# A nanobody against a Desulfovibrionales phage-related protein

The nanobody covers a mostly helical face of its target, together with the edge of a strand near the N-terminus. The target is a phage-related protein from Desulfovibrionales, and the sequence shown may be one domain of it. All structures and outcomes here come from computation, with none measured experimentally.

Target sequence: MWELFLASSTVEQELMELPPEMKARLLKVAELIKTHGLPNVGMPYVRHIQDELWEIRLAGKDAIGRGLYVTLAGKRIVILRFFVKKTRKTPGKEIRTALERLRSISDETLRGIEGRNSKRS

Starting nanobody: QVQLVESGGGLVQPGGSLRLSCAASGFTIIDYYMYWVRQAPGKGPEWLSHMVPGSGSTKYTDSVKGRFTISRDNAKNTLYLQMNSLKPDDTAVYYCVAWKAGPKLPVYWGQGTQVTVSS

The predicted pose of the binder on its target:
């Protein structure tokens, strides 16, 4: 079963700061992934950015929300960044931030994510 | 085992009222963000209202403010949505959703209950 993880408490804070309607879109995408598996969830919900980095699309009425993520072995999704933008193109700064956070994931955090990967729920 | 079960939907005329219930088991609703979300055919999910963990502070989307009231009964572990002054545009499947922030993002959805508003 696919599971979603937040890479750090910083990413948790970013999630909490999203508008409620964008949170609802994330909650729906999470449900679709859990029900159908990530390979069966495509556009308009997720999109490849570059290399291992993907985005979850959190469209709101007046703003564009995004969650940047990677996949790890064992059907794990690790969200590295949430942000809201005024334009459709993902800023290079956000990509660099997500990649920096990916490289900075501590051994303890990674072990916690890996240990939770096979959780039966 | 976590379960959310919505009930109370149905067919109602414009201007009518319905009360939705969401019975939760396997977790305590006071510890979670409790959302009402609806989805009409061919449309994405629309957040309507939520209650914050603990305090139970509420928020509403503009289109339902003043007409819909979210509430909970902690003893029954049940969330409610009182819907008044219903309009045809309110026709949708209504879901309760429970979630909280954490390293793993626990999200639970009910099966939904159909609300149809037509003359």
């Amino acid at each position: 079963m696919w599971e979603l993880f937040l890479a750090s408490s910083t990413v948790e804070q970013e999630l909490m700061e999203l508008p409620p309607e964008m949170k609802a879109r994330l909650l729906k995408v999470a449900e679709l992934i859990k029900t159908h598996g990530l390979p069966n969830v495509g556009m308009p919900y997720v999109r490849h950015i570059q290399d291992e980095l993907w985005e979850i699309r959190l469209a709101g009425k007046d703003a564009i929300g995004r969650g940047l993520y990677v996949t790890l072995a064992g059907k794990r999704i690790v969200i590295l960044r949430f942000f809201v933008k005024k334009t459709r193109k993902t800023p290079g700064k956000e990509i660099r931030t997500a990649l920096e956070r990916l490289r900075s994931i501590s051994d303890e955090t990674l072990r916690g994510i890996e240990g939770r990967n096979s959780k039966r729920s | 085992q976590v379960q959310l079960v919505e009930s109370g939907g149905g067919l109602v005329q414009p201007g009518g009222s319905l009360r939705l219930s969401c019975a939760a088991s396997g977790f305590t609703i006071i510890d979670y963000y409790m959302y009402w979300v609806r989805q009409a055919p061919g449309k994405g999910p629309e957040w309507l209202s939520h209650m914050v963990p603990g305090s139970g502070s509420t928020k509403y989307t503009d289109s339902v403010k003043g007409r819909f009231t979210i509430s909970r009964d902690n003893a029954k572990n049940t969330l409610y949505l009182q819907m008044n002054s219903l309009k045809p545009d309110d026709t949708a499947v209504y879901y309760c959703v429970a979630w909280k922030a954490g390293p793993k993002l626990p999200v639970y959805w009910g099966q939904g209950t159909q609300v149809t508003v037509s003359s």

Residues are numbered sequentially along each chain, without an antibody numbering scheme. All changes are in the nanobody. Each mutant is built on and compared with the working design, the best one so far.

## 1. T28S

T28S is predicted to be harmless, with no gain either. This CDR1 position makes no steady contact with the target as threonine or serine, which probably explains why losing a methyl group matters so little. The starting nanobody remains the working design.

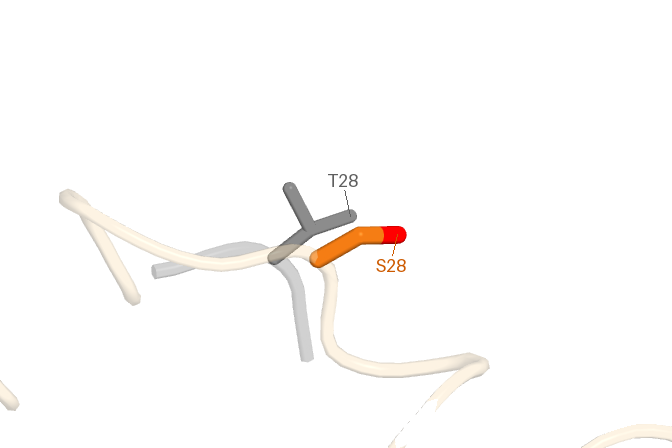
T28S, with no target residue near enough to draw; close-ups show the old side chain in gray, the new in orange and target residues in blue. Each close-up shows one of several predicted models, with close polar atoms joined by dashes; some don't hold up in repeat predictions, and the text doesn't count them.

## 2. W99F

The W99F mutant is predicted to bind worse. In CDR3, tryptophan lies against the target's L15, M16, K23 and L27, whereas phenylalanine reaches only M16 and L27. The smaller ring seems unable to span this largely nonpolar patch, so W99 stays.

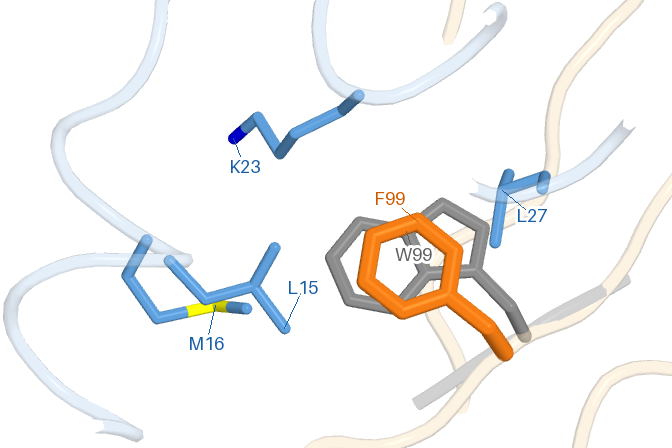
W99F with target residues L15, M16, K23 and L27.

## 3. Y33L, V97Y, L105F and V107W

Together, Y33L in CDR1 and V97Y, L105F and V107W in CDR3 are expected to reduce affinity. The nanobody shifts on the target. W107 takes over the backbone hydrogen bond that L105 made with target L4 and spreads over nearby leucines, while F105 only grazes target L4 and F5. Y97 still meets target L27, and L33 touches target E12 as well as M16.

Some new packing appears elsewhere, but the framework loses its hydrogen bond from Q39 to target K28, and W99 leaves target M16. The added bulk may be displacing the nanobody, though no single change can be blamed. None is kept.

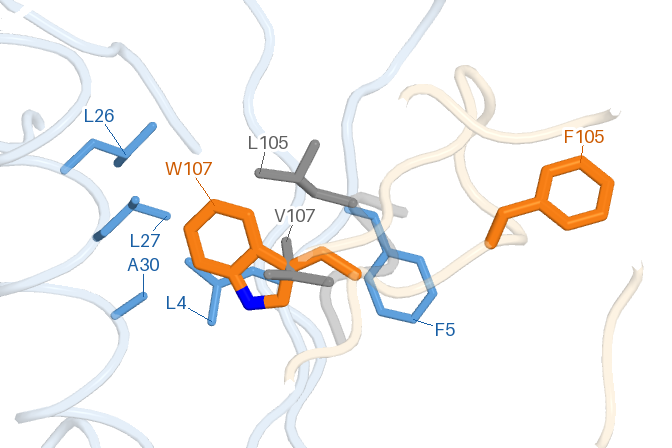
V107W and L105F with target L4, F5, L26, L27 and A30, the old binder laid onto the new pose.

## 4. Y33D

Y33D is computed to be highly unfavorable and is discarded. The CDR1 tyrosine rests on target M16, while aspartate makes no steady contact, and framework P45 also loses touch with target R25. A short, charged side chain is probably a poor neighbor for methionine.

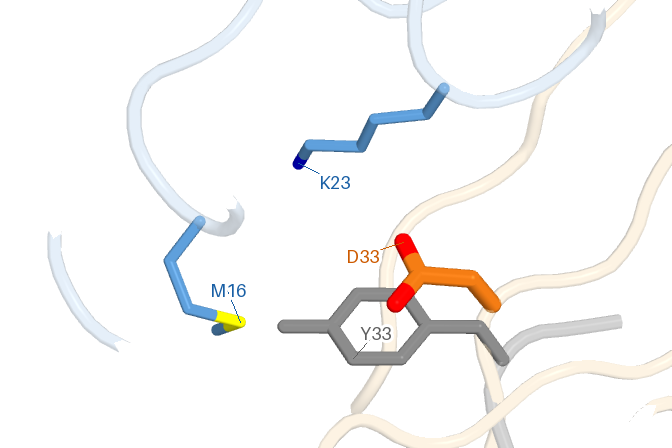
Y33D with target M16 and K23.

## 5. T28S, I30G, D31N and G102S

The mutant combining T28S, I30G, D31N and G102S is predicted to bind better. The three CDR1 positions have no steady target contact before or after, and CDR3 position 102 only brushes target L6 and E12 as either residue. The new contact is elsewhere, between the nanobody's L105 and target L6.

An indirect effect on loop shape is plausible, but this mutant cannot show which change is responsible. All four are carried into the working design.

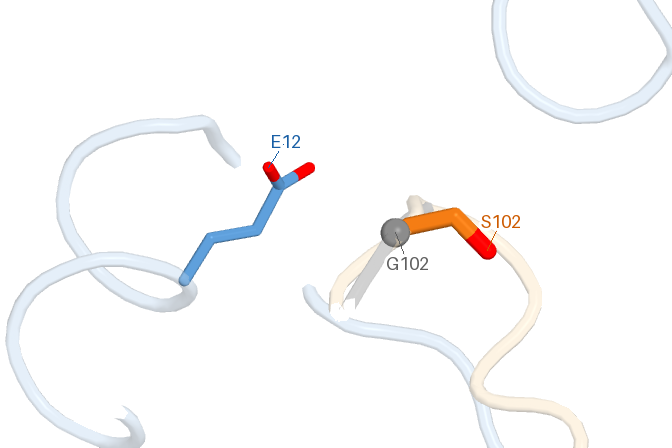
G102S with target E12.

## 6. I29L, S102G, K104V and V107T

I29L, S102G, K104V and V107T are expected to reduce affinity sharply, and the set is dropped. No reliable complex emerges, so only the old contacts offer clues. In CDR3, K104 lay against target E3 and F5 and formed a salt bridge with E3, which valine cannot do. Threonine brings a hydroxyl to where V107 met the target's nonpolar L27 and A30. Positions 29 and 102 had little or no contact, and the separate effects are unknown.

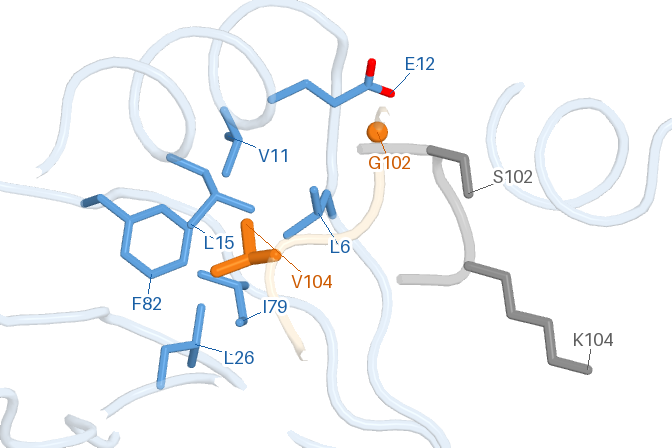
K104V and S102G laid onto the earlier pose, with target residues including L6, E12, L15 and L26.

## 7. L105Y

With L105Y alone, the nanobody is predicted to bind far worse. The CDR3 leucine sits against target L4 and L6 and makes a backbone hydrogen bond with L4. The tyrosine mutant cannot be placed with confidence, perhaps because its hydroxyl would lack a partner among the target's leucines. The working design is unchanged.

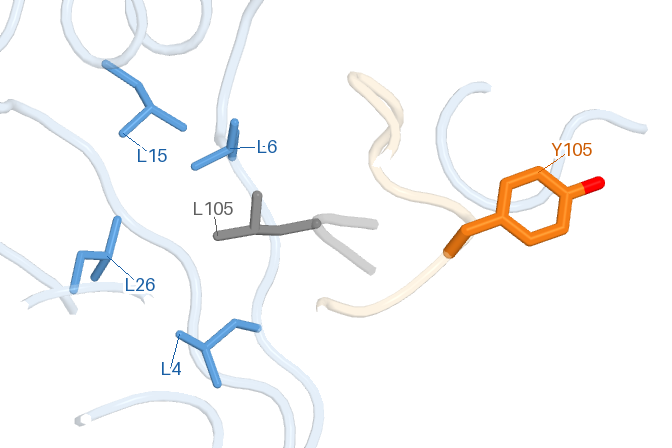
L105Y laid onto the earlier pose, with target L4, L6, L15 and L26.

## 8. V97T

V97T is predicted to be very harmful. The valine, at the base of CDR3, touches target L27, and with threonine the binding arrangement becomes uncertain. The two side chains have nearly the same shape, so the likely cost is burying a polar group next to leucine. V97 is retained.

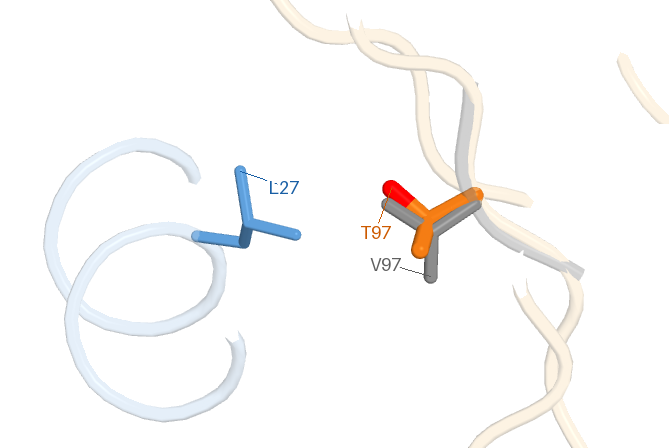
V97T laid onto the earlier pose, with target L27.

## 9. Y33F

The computed effect of Y33F is strongly unfavorable, and tyrosine stays. Y33 contacts target M16, as a phenylalanine ring might also do, yet the mutant has no dependable pose. Only a hydroxyl is removed, and it had no evident hydrogen bond to the target, so the contacts do not explain this result.

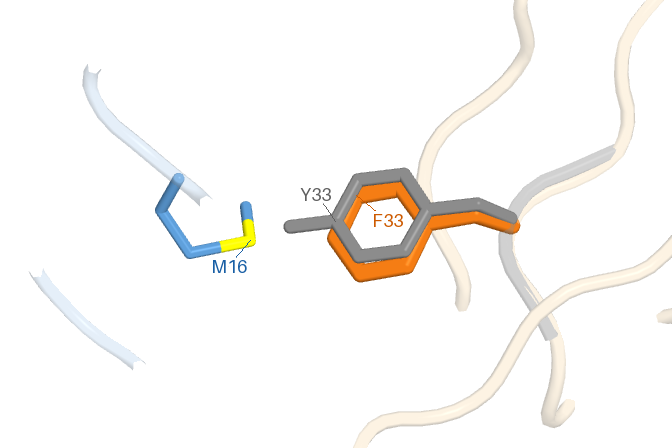
Y33F laid onto the earlier pose, with target M16.

## 10. L105F

L105F is expected to enhance affinity. Leucine touched target L4 and L6, and phenylalanine extends that contact to L15 and L26, bridging the strand and the helical face. The better nonpolar fit apparently outweighs several losses: the backbone hydrogen bond to target L4, the packing of Y33 and W99 on target M16, and that of K104 on target E3.

The contrast with mutant 7 suggests that this site has room for a ring but tolerates a hydroxyl poorly. The same change appeared in mutant 3, but with bulkier neighbors and a shifted pose. F105 joins the working design.

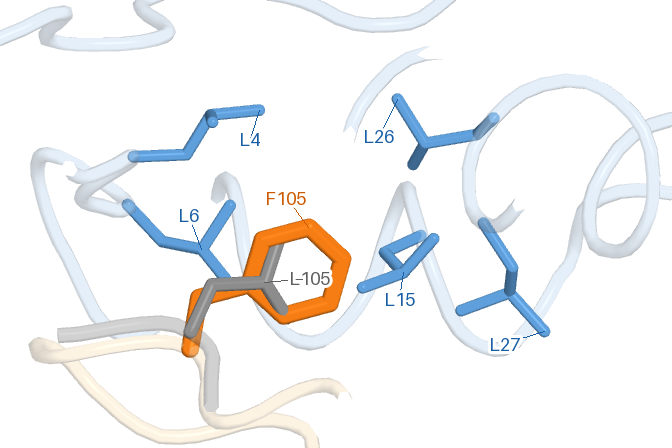
L105F with target L4, L6, L15, L26 and L27.

## 11. K59M, V97F, W99E and P103F

A large loss of affinity is expected from K59M, V97F, W99E and P103F, and none is adopted. No trustworthy structure results. W99E is a plausible culprit, replacing the ring that covered target L15, K23 and L27 with a negative charge. However, V97F also adds bulk beside target L27, and P103F removes a rigid residue whose backbone bonded to target L6. K59, in CDR2, hardly touched target P20.

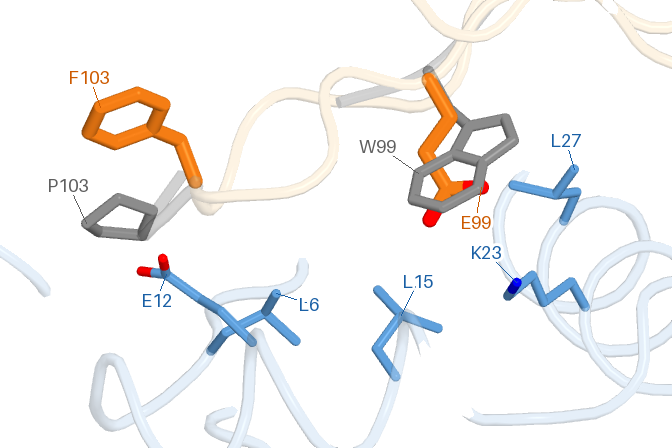
P103F and W99E laid onto the earlier pose, with target L6, E12, L15, K23 and L27.

## 12. G30I, S57A, K100G and F105L

G30I, S57A, K100G and F105L give a mutant predicted to bind much worse. Its placement is unresolved. Of the replaced residues, only F105 had steady target contacts, with L4, L6, L15 and L26. Leucine worked at this position earlier, so the other changes probably contribute, perhaps by altering the CDR loops. The working design stands.

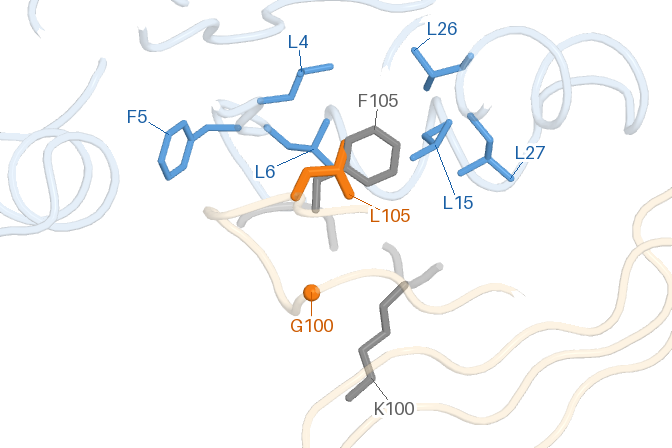
F105L and K100G with target L4, F5, L6, L15, L26 and L27.

## 13. K59R, A101D, P103M and F105Y

The set K59R, A101D, P103M and F105Y is computed to be very unfavorable and is not kept. Without a credible pose, the causes can only be inferred. Aspartate puts a charge where A101 of CDR3 rested on target M16, and tyrosine again brings a hydroxyl to the target's leucine cluster. Losing P103 may also loosen the backbone that pairs with target L6. K59R is a conservative swap at the rim.

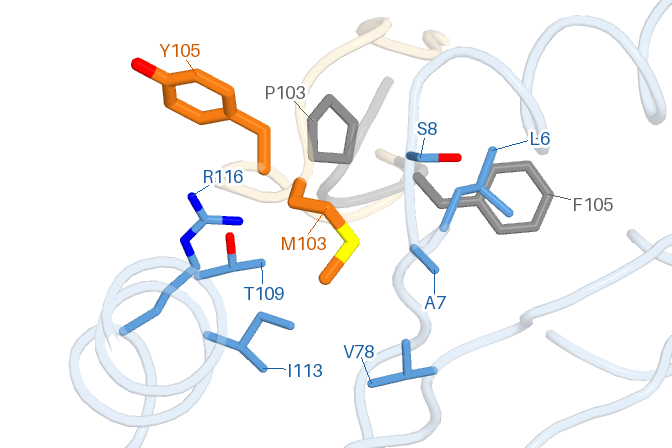
P103M and F105Y with target residues including L6, A7, S8 and V78.

## 14. Y35R, K59R, F105W and V107I

Y35R, K59R, F105W and V107I are jointly predicted to be very harmful, so the working design is left as it is. The modelling settles on no clear complex. Y35, in CDR1, lay against target K23 and L27, where arginine would put a positive charge near a lysine. The larger side chains at 105 and 107 might also crowd the target's leucines, but these effects cannot be separated.

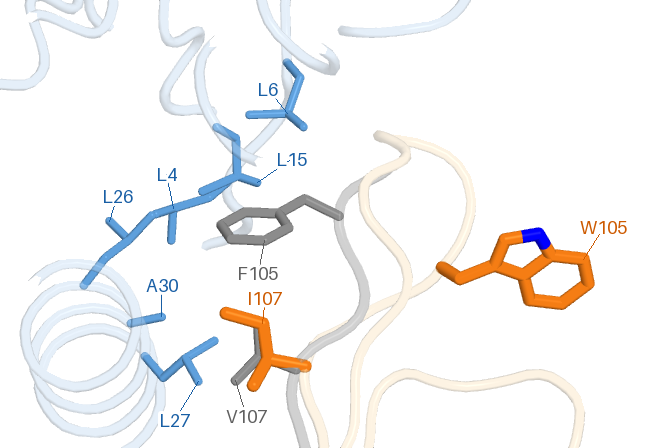
F105W and V107I laid onto the earlier pose, with target L4, L6, L15, L26, L27 and A30.

## 15. S102G

Restoring glycine with S102G is expected to reduce affinity. Either residue makes only glancing contact with target L6 and E12, and the mutant even regains the packing of Y33 and W99 on target M16. The contacts therefore do not account for the loss. Serine may restrain CDR3 better than flexible glycine does, which would also fit mutant 5. S102 stays.

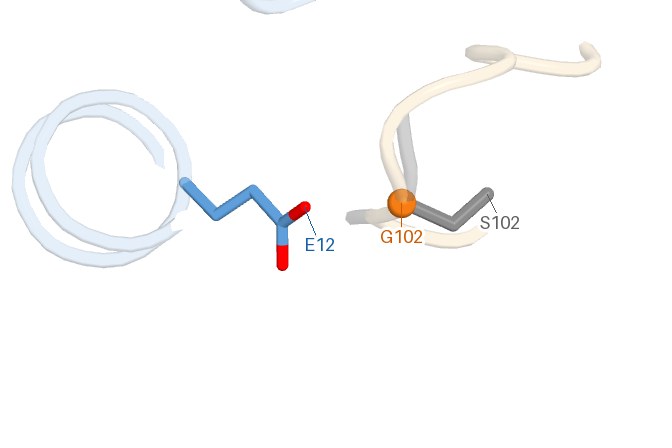
S102G with target E12.

## 16. W99F, S102G, F105L and V107D

The mutant carrying W99F, S102G, F105L and V107D is predicted to bind far worse and is set aside. It yields no convincing pose. W99F and S102G were each computed to be unfavorable alone, and F105L gives up the ring that reached target L15 and L26. V107D adds a charge against target L27 and A30, which probably compounds the damage.

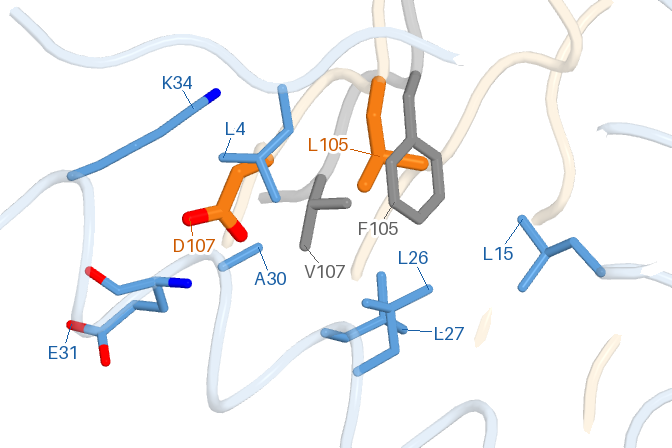
F105L and V107D with target L4, L15, L26, L27, A30, E31 and K34.

## The resulting design

The best design overall is mutant 10, which carries T28S, I30G, D31N, G102S and L105F. It is predicted to bind better than the starting nanobody, and its interface is modelled with confidence.

Final nanobody: QVQLVESGGGLVQPGGSLRLSCAASGFSIGNYYMYWVRQAPGKGPEWLSHMVPGSGSTKYTDSVKGRFTISRDNAKNTLYLQMNSLKPDDTAVYYCVAWKASPKFPVYWGQGTQVTVSS

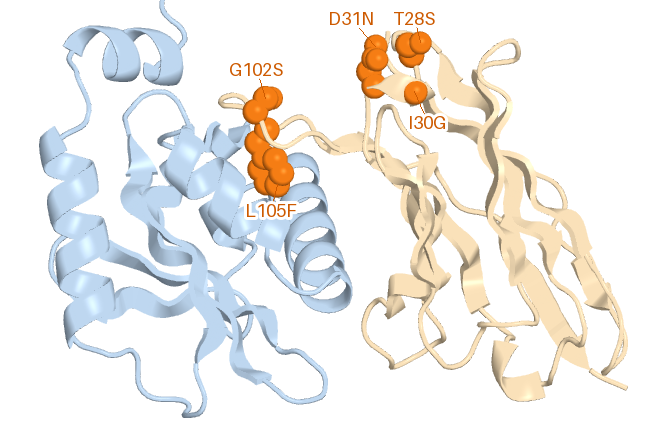
The final complex, with the target in pale blue, the nanobody in pale orange and side chains that differ from the start as orange spheres.

## What the target wants from a binder

The predictions favor nonpolar coverage of the target's leucines. Target L27 is the hub, met by the nanobody's Y35, V97, W99, V107 and W109. Position 99 does better with tryptophan than phenylalanine, and position 97 with valine than threonine. At 105, phenylalanine is the best residue tried, reaching target L4, L6, L15 and L26.

Around this core, the backbone of P103 bonds to target L6, K104 rests on target F5 and A101 on target M16. The framework takes part too: Q39 hydrogen-bonds to target K28, W109 to the backbone of target L27, and W47 joins H50 of CDR2 on target P20. These contacts were not tested individually.

The predictions also favor keeping Y33 and S102, although direct contacts do not fully explain their value. They argue against hydroxyls at 97 and 105 and aspartate at 33. Less certainly, since the evidence comes from combined changes, they discourage new charges on the nonpolar face and enlarging several CDR3 side chains at once.